Student: A tyrosine on one of the target's helices meets residues from all three of this nanobody's binding loops. The target is a ribosomal subunit interface protein from Bacteria division TA06.

Its sequence is: MKINITARHFDLTSALKEYIEETLTKLERFSNHLIEAHVILEKEGYRHIAEMVLHVNRSTLMAKEESDDMYMAADRAAEKLEKQIKRYEERLKDERHRAGSRNKETQGRR

The binder starts as: QVQLQESGGGLVQAGGSLRLSCAASGSISANSAMGWYRQAPGKQREFVAISYRRRTALAGSVKGRFTISRDNAKNTVYLQMNSLEPEDTAVYYCNVDQYFREYWGQGTQVTVSA

Predicted complex (target, then binder):
């Protein structure tokens, strides 16, 4: 998937950039439908906010978390996205099951 | 301020192993990110691995061959490099990100012969 990171009111370090990119890339183990992630990192005093918008095939998933540590805020946002990805994949699985029940002769993979 | 010293580089045959160490001097937070980057001649510096708290991340090109570990008591991060390939030849740099301030080591040469 493609990943875009925007940092507001601070300079994005190489470490933070790579950490976020790898954290989001690990989400691909849960779905082959991930297209693009937009990450907005914002620092408001000691509040660190990570907002992640993840475009998937037919939907958009979003998480926004804050912490007193930017790495932790990003971790929490990514964990929220992981849960949403799993629910998205379960919904697709259920939709295939209902379609298969309605059309028994469909060429579903086994 | 933080000063970083890499060690453990050298010459090794393809398929061999090396272990890099990076010791940080000065005041370093347990919540800092510590990691490794590398730069081959004529190429841009690229990410290898990072350790943050209990989490690690590795570049796709080294997954399954490299592992990163950290000893907070010694302010030291390690890179275990197994199944080395000639394409792993580079100067390896230690990096620390603490409160949005980056610190870089001098680098250690790793050379993998065919």
């Amino acid at each position: 998937m493609k990943i875009n990171i925007t940092a507001r009111h601070f300079d994005l370090t190489s470490a933070l950039k790579e950490y976020i990119e790898e954290t989001l890339t690990k989400l691909e183990r849960f779905s082959n439908h991930l297209i693009e992630a937009h990450v907005i990192l914002e620092k408001e005093g000691y509040r660190h906010i990570a907002e992640m918008v993840l475009h998937v095939n037919r939907s958009t998933l979003m998480a926004k978390e804050e912490s007193d540590d930017m790495y932790m805020a990003a971790d929490r946002a990514a964990e929220k996205l992981e849960k949403q990805i799993k629910r998205y994949e379960e919904r697709l699985k259920d939709e295939r099951h209902r379609a298969g029940s309605r059309n028994k002769e469909t060429q579903g993979r086994r | 301020q933080v000063q970083l010293q890499e060690s453990g580089g050298g010459l090794v045959q393809a398929g061999g192993s090396l272990r890099l160490s990076c010791a940080a001097s000065g005041s370093i937070s347990a919540n800092s990110a510590m990691g490794w980057y590398r730069q081959a001649p004529g190429k841009q510096r690229e990410f290898v691995a990072i350790s943050y708290r209990r989490r690690t991340a590795l570049a796709g090109s080294v997954k399954g061959r490299f592992t990163i570990s950290r000893d907070n008591a010694k302010n030291t991060v390690y890179l275990q490099m197994n199944s080395l390939e000639p394409e792993d030849t580079a100067v390896y740099y230690c990096n620390v990100d603490q409160y949005f301030r980056e610190y870089w080591g001098q680098g250690t040469q790793v050379t993998v012969s065919a």

What surrounds that tyrosine?

Tutor: It is Tyr71, numbering sequentially along each chain rather than by an antibody scheme. Near it, the target offers Met70, Met72 and the acidic Asp69 and Asp75. Another target helix, just after Thr13, presents Ser14, Ala15, Glu18, Tyr19 and Glu22. All structures and outcomes here come from comparing computed interfaces, with nothing measured.

Student: What happens to the binder with arginine in place of Tyr52 and tyrosine in place of Leu58, both in CDR2?

Tutor: Predicted binding is essentially unchanged, so the starting design stays. Arginine turns tyrosine's hydrogen bond with the target's Asp69 into a salt bridge and still touches Tyr71, but leaves Tyr19, perhaps an even trade. Either residue at 58 only grazes the target's Glu22.

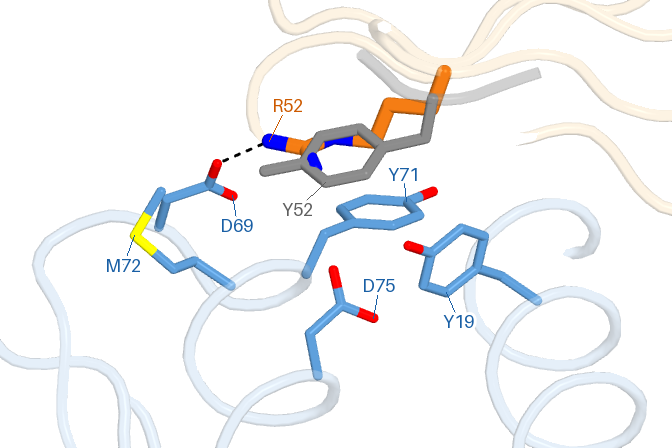
Arginine (orange) in place of Tyr52 (gray), with target residues including Tyr19, Asp69 and Tyr71 in blue. Throughout, dashed lines are the polar contacts of just the one model drawn; the discussion ignores those that don't recur across predictions.

Student: And lysines in place of Tyr52 and Arg55?

Tutor: They are predicted to be tolerated, without benefit, and are not kept. Lys52 likewise pairs with the target's Asp69 and gives up Tyr19. Lys55, also in CDR2, preserves arginine's salt bridge to the target's Asp75 while losing Glu79 and Tyr19.

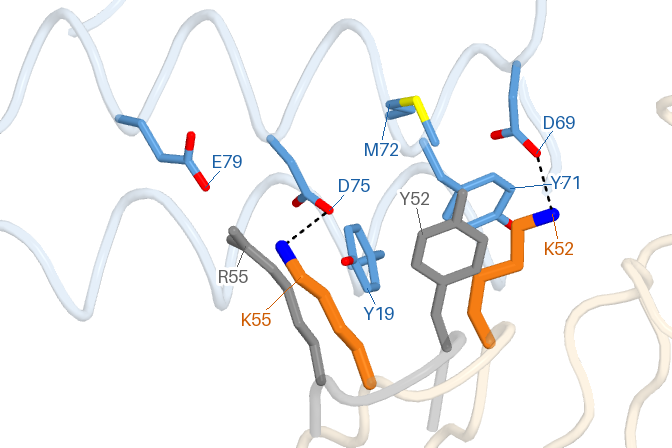
Lysines in place of Tyr52 and Arg55, near the target's Asp69, Asp75 and Glu79.

Student: What about proline in place of Ala57 in CDR2?

Tutor: This is predicted to boost binding greatly, making it the best design so far. Alanine touches only the target's Glu22, whereas proline also lies against Tyr19, and the binder's Ile50 now reaches the target's Glu18. The compact ring probably fills space beside the helix, and may steady the loop by restricting its backbone.

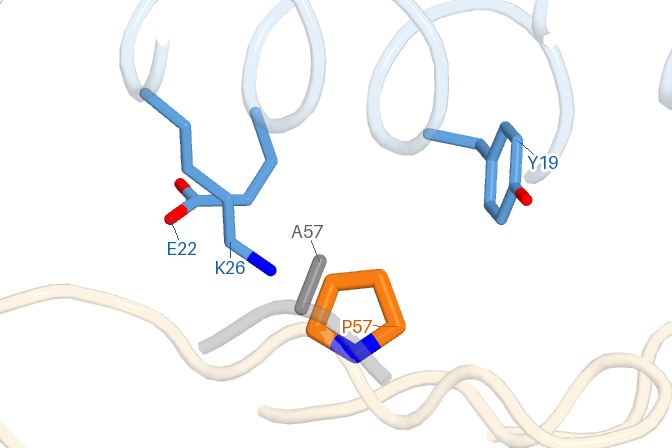
Proline in place of Ala57, beside the target's Tyr19, Glu22 and Lys26.

Student: How do phenylalanines fare in place of Pro57 and Leu58?

Tutor: That mutant ranks worse, so proline stays. Phe57 extends along the target helix to Thr23 and Lys26, while Phe58 hardly engages. The binder's framework Tyr37 loses its hydrogen bond to the target's Ala15 backbone. Extra bulk may disturb the fit even as it adds contacts.

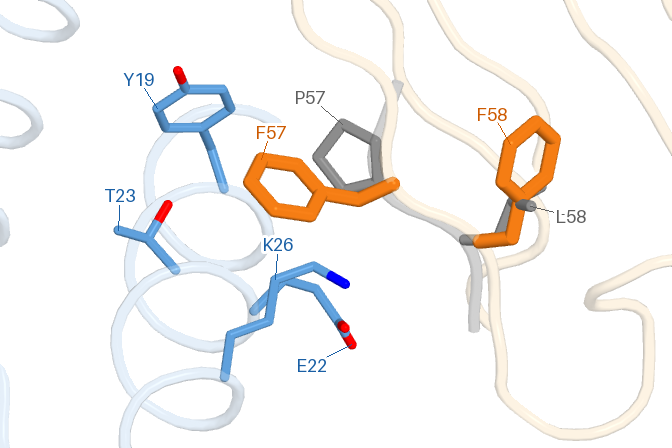
Phenylalanines in place of Pro57 and Leu58, with the target's Tyr19, Glu22, Thr23 and Lys26.

Student: Suppose there is isoleucine in place of Tyr52 and glutamine in place of Arg55?

Tutor: Predicted binding is about the same, and neither is carried forward. Isoleucine rests on the target's Tyr19 and Tyr71 but cannot hydrogen bond to Asp69. Glutamine loses arginine's polar links to the target's Tyr19, Thr23 and Asp75, but removes a positive charge near Lys26. A new salt bridge from the binder's Arg53 to the target's Asp69 may also compensate.

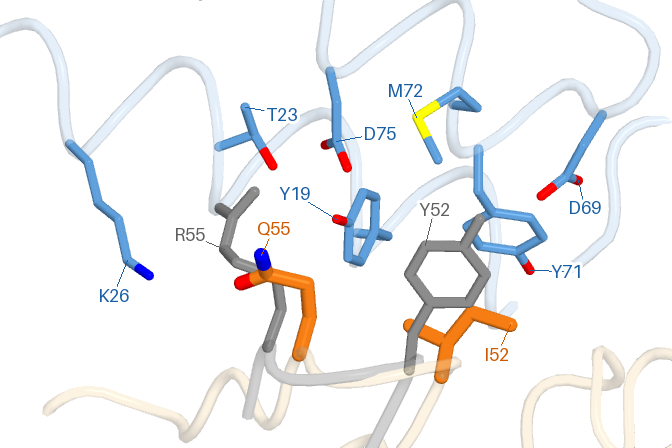
Isoleucine and glutamine in place of Tyr52 and Arg55, with the target's Tyr19, Asp69 and Asp75.

Student: What does glycine do in place of Asp97 in CDR3?

Tutor: It is expected to hurt badly. Aspartate hydrogen bonds to the target's Thr13 and Tyr71 and sits against Ala15, while glycine merely brushes Tyr71. A carboxylate seems well matched to those hydroxyl groups, and Asp97 stays.

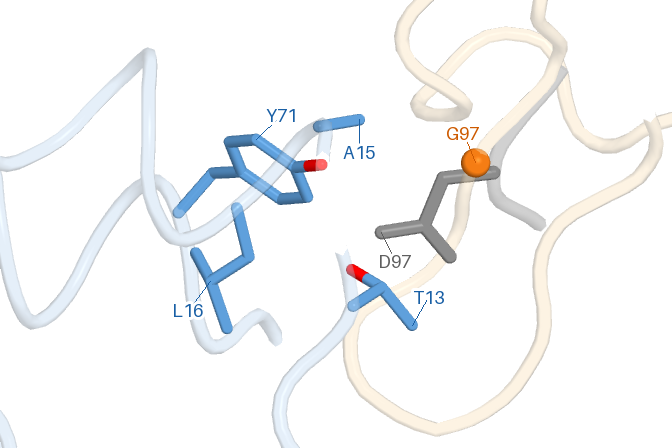
Glycine in place of Asp97, by the target's Thr13, Ala15 and Tyr71.

Student: And proline in place of Ala33 in CDR1, with lysine in place of Arg55?

Tutor: Predicted binding is improved, and both join the best design so far. Proline touches the target's Tyr71, as alanine does. Lysine drops the hydrogen bonds to the target's Tyr19 and Thr23, but holds Asp75 without approaching the like charge of Lys26. The binder's Arg53 also gains a salt bridge to the target's Asp69. Neither substitution can be credited alone.

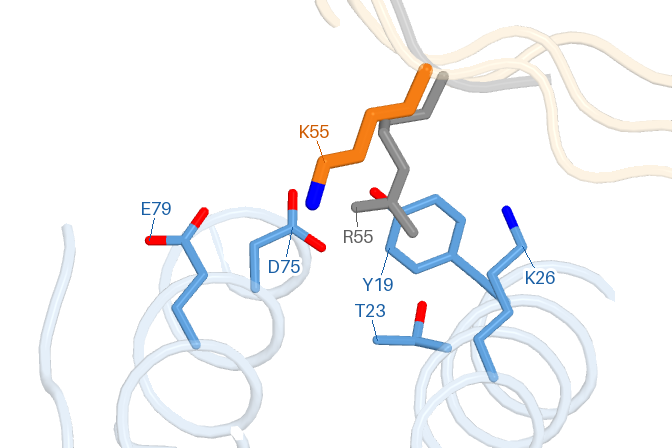
Lysine in place of Arg55, among the target's Tyr19, Lys26 and Asp75.

Student: What about isoleucine in place of Glu102 in CDR3?

Tutor: That is predicted to be very damaging, so glutamate remains. It hydrogen bonds to the side chain and backbone of the target's Ser14, whereas isoleucine only leans on Thr13. The start of a helix exposes backbone NH groups, which probably explains why an acid suits this spot.

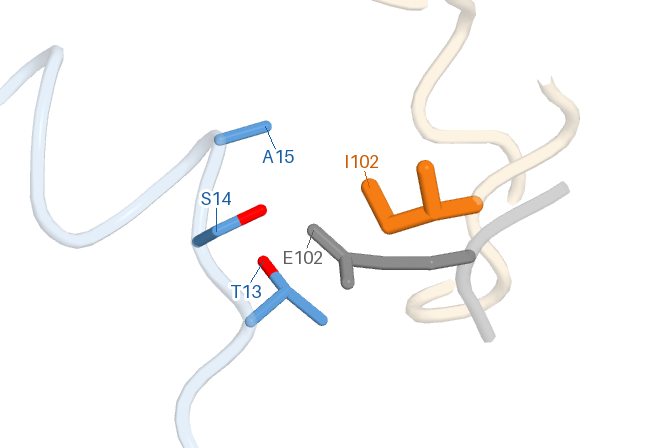
Isoleucine in place of Glu102, next to the target's Thr13, Ser14 and Ala15.

Student: And leucine in place of Phe100, in the same loop?

Tutor: Leucine is predicted to be advantageous and is carried forward. It keeps phenylalanine's packing against the target's Phe10, Lys43 and Met70, though not His48. The contacts alone don't explain the gain; leucine's shape may simply fit this patch more comfortably.

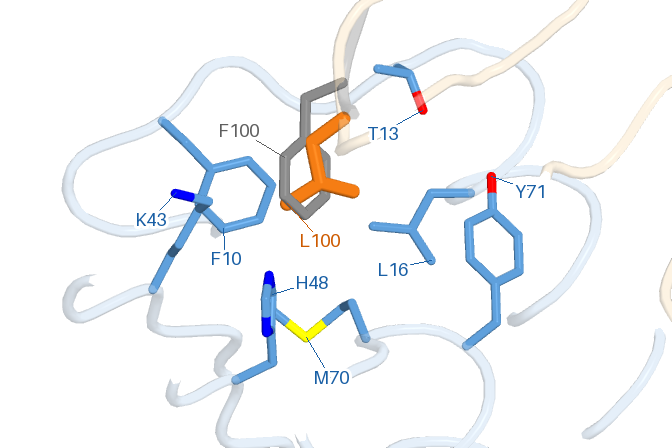
Leucine in place of Phe100, with the target's Phe10, Lys43, His48 and Met70.

Student: How about leucine in place of Ile50 in CDR2?

Tutor: Predicted binding is reduced, so isoleucine stays. Both isomers touch the target's Ala15 and Tyr19, but the binder's framework Phe47 now loses the target's Glu22. Moving the side chain's branch point may alter how its neighbours meet the helix.

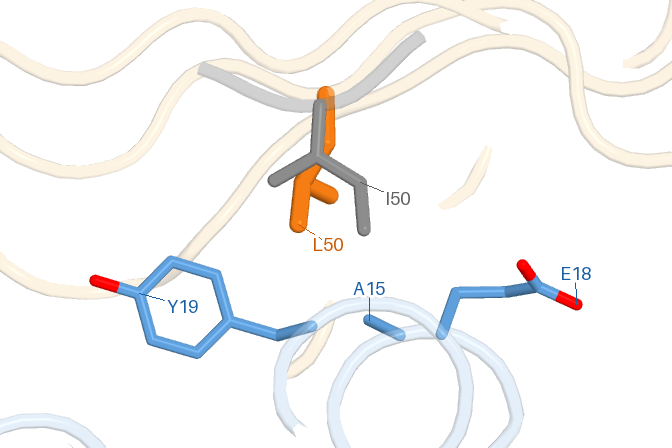
Leucine in place of Ile50, facing the target's Ala15, Glu18 and Tyr19.

Student: And lysine in place of Ile50?

Tutor: It ranks far worse and is dropped. No reliable binding arrangement emerges. Since isoleucine lies against the target's Ala15 methyl group and Tyr19, a likely cause is the cost of burying a charge there.

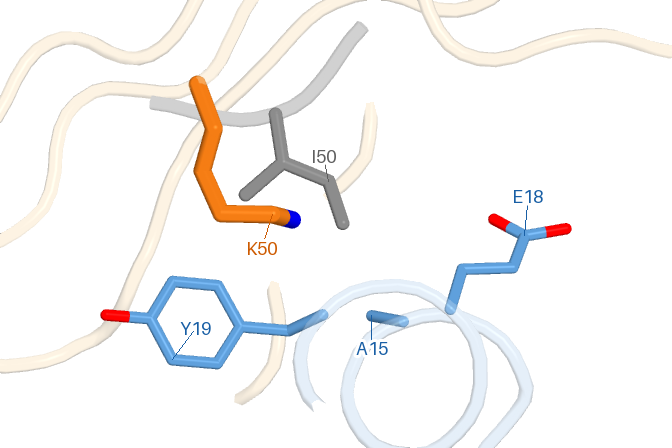
Lysine in place of Ile50, with the target's Ala15, Glu18 and Tyr19.

Student: What follows from histidine in place of Arg53 in CDR2 and proline in place of Asp97?

Tutor: The pair is predicted to diminish binding sharply and is not kept. The mutant cannot be placed with confidence. It removes both the arginine paired with the target's Asp69 and the carboxylate serving Thr13 and Tyr71, and either loss could matter.

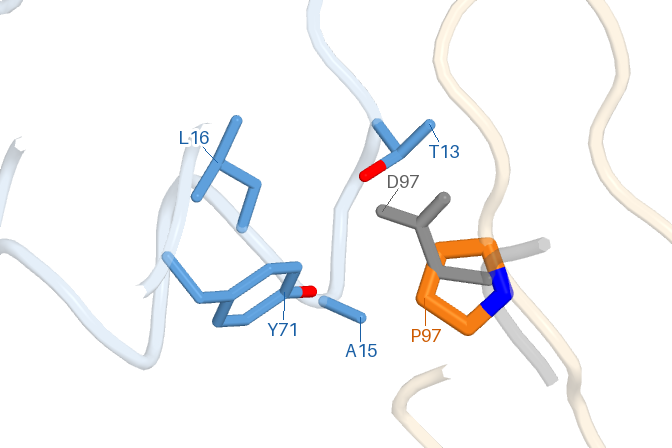
Proline in place of Asp97, near the target's Thr13, Ala15 and Tyr71.

Student: What about valine in place of Arg53 and isoleucine in place of Leu100?

Tutor: Predicted binding is greatly reduced, so both are set aside. Valine has no lasting contact, where arginine reaches the target's Asp69 and Met72. Isoleucine leaves the target's Phe10 and Met70 and only skims Lys43, perhaps because it branches closer to the backbone.

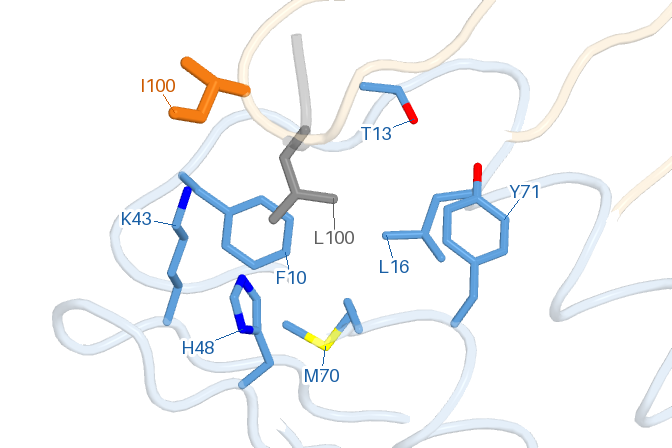
Isoleucine in place of Leu100, with the target's Phe10, Lys43 and Met70.

Student: And phenylalanines in place of Leu58 and Leu100?

Tutor: These are expected to hurt, and the leucines stay. Phe100 regains the target's His48, Phe58 scarcely meets the target, and the binder's Phe47 slips off the target's Glu22. This agrees with the earlier preference for Leu100, though Phe58 may contribute.

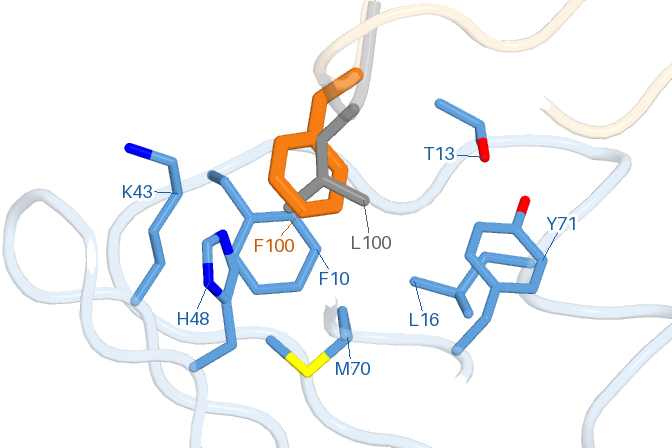
Phenylalanine in place of Leu100, beside the target's Phe10, His48 and Met70.

Student: How does tryptophan in place of Pro33 fare, with serine in place of Glu102?

Tutor: The mutant ranks far worse and is discarded. Its position on the target is uncertain. Tryptophan may be too large beside the target's Tyr71, and serine too short to replace glutamate's bonds to Ser14.

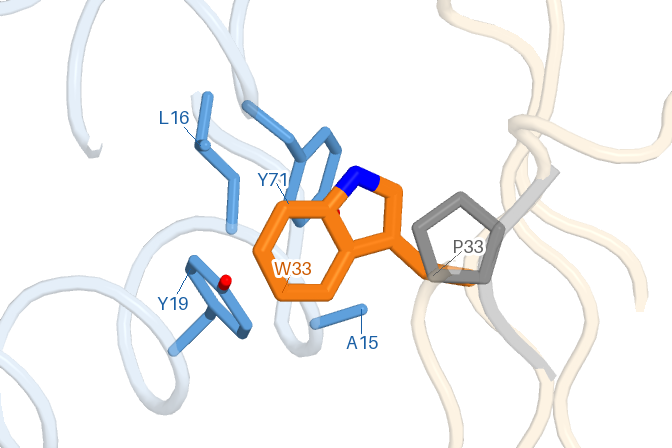
Tryptophan in place of Pro33, overlaid on the earlier design's pose, with the target's Tyr19 and Tyr71.

Student: What does phenylalanine do in place of Tyr52?

Tutor: It is predicted to diminish binding, so tyrosine stays. The ring still meets the target's Tyr19 and Tyr71, but without the hydroxyl, the hydrogen bonds to Asp69 and the Met72 backbone vanish. The binder's Arg53 also loses its salt bridge. Leaving the target's Asp69 unpartnered may be the cost, one that the tolerated Ile52 mutant avoids.

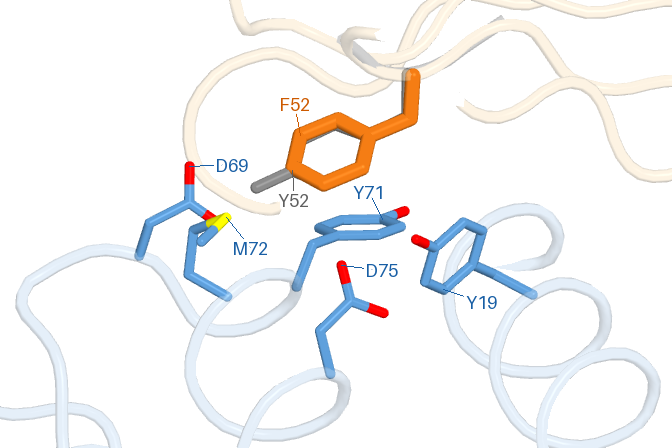
Phenylalanine in place of Tyr52, among the target's Tyr19, Asp69, Tyr71 and Met72.

Student: And valine in place of Tyr52, with tyrosine in place of Lys55?

Tutor: Together they are expected to hurt severely, and neither is kept. Valine touches the target's Tyr19 and Tyr71 but offers no side-chain hydrogen bonds, while Tyr55 forfeits the salt bridge to the target's Asp75. The binder's Ile50 also loses the target's Tyr19. These losses plausibly add up.

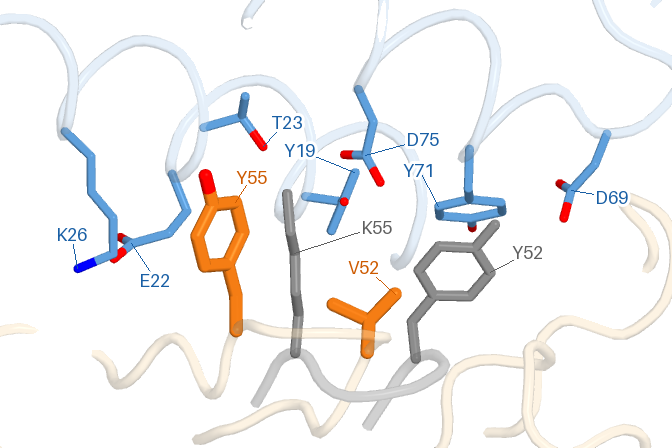
Valine and tyrosine in place of Tyr52 and Lys55, with the target's Tyr19, Asp69 and Asp75.

Student: What about serine in place of Pro33 and aspartate in place of Tyr52?

Tutor: This pair is predicted to be highly damaging and is dropped. With no trustworthy complex, the reasons are tentative: both replace rings that rest on the target's Tyr71, and aspartate may be repelled by the target's Asp69.

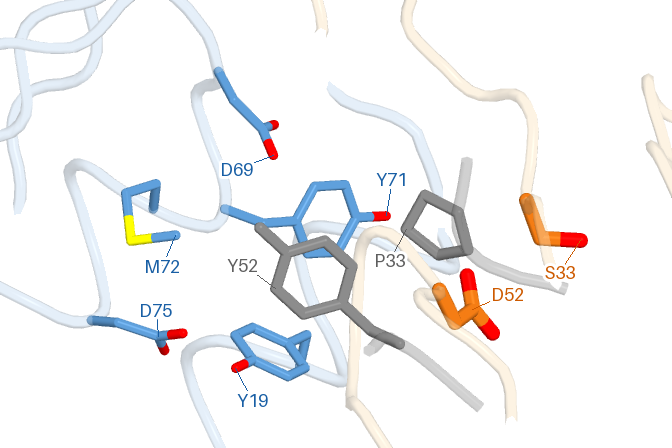
Aspartate and serine in place of Tyr52 and Pro33, near the target's Asp69, Tyr71 and Asp75.

Student: And lysine in place of Tyr52, with valine in place of Leu100?

Tutor: That ranks far worse than the best design so far. Lysine pairs with the target's Asp69, but valine abandons the target's Phe10, Lys43 and Met70. The whole binder shifts, taking its Ile50 off the target's Ala15. Since Lys52 is tolerated in an earlier mutant, the short valine is the likelier cause, though it is not isolated.

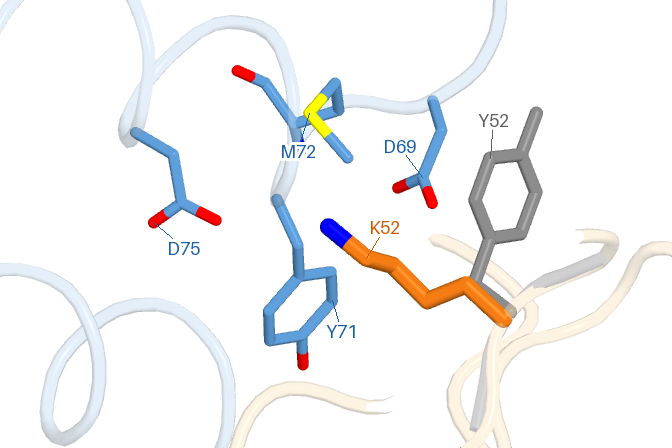
Lysine in place of Tyr52, with the old binder overlaid on the new pose, beside the target's Asp69 and Tyr71.

Student: Which design comes out best overall?

Tutor: The one with prolines in place of Ala33 and Ala57, lysine in place of Arg55 and leucine in place of Phe100. It ranks far better than the start, and its interface is confidently predicted.

Its sequence is: QVQLQESGGGLVQAGGSLRLSCAASGSISANSPMGWYRQAPGKQREFVAISYRRKTPLAGSVKGRFTISRDNAKNTVYLQMNSLEPEDTAVYYCNVDQYLREYWGQGTQVTVSA

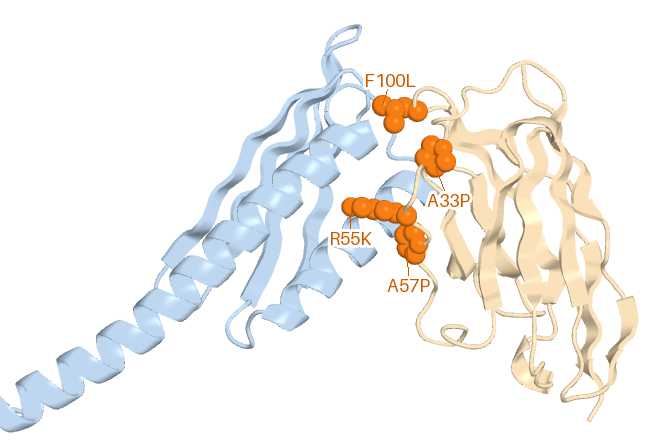
The final complex, with the target pale blue, the binder pale orange and side chains that differ from the start as orange spheres.

Student: So what does this target want from a binder?

Tutor: The predictions favor compact nonpolar side chains on the binder: Pro57 against the target's Tyr19 and Glu22, Ile50 against its Ala15 and Tyr19, and Leu100 against its Phe10, Lys43 and Met70. Pro33, on the target's Tyr71, is favored jointly with Lys55.

They also favor acids at binder positions 97 and 102, hydrogen bonding to the target's Thr13, Tyr71 and Ser14. The target's Asp69 and Asp75 are well served by the binder's Tyr52 hydroxyl and positive charges at 53 and 55, though some alternatives at 52 and 55 are tolerated. The binder's framework Tyr37 and Phe47 lie along the helix that begins at the target's Ser14.

The predictions argue against removing either binder acid, putting leucine or lysine at 50, or leaving the target's Asp69 without a partner. On evidence from paired substitutions only, they also discourage bulky aromatics at 33 and 57, an acid at 52, and valine or isoleucine at 100.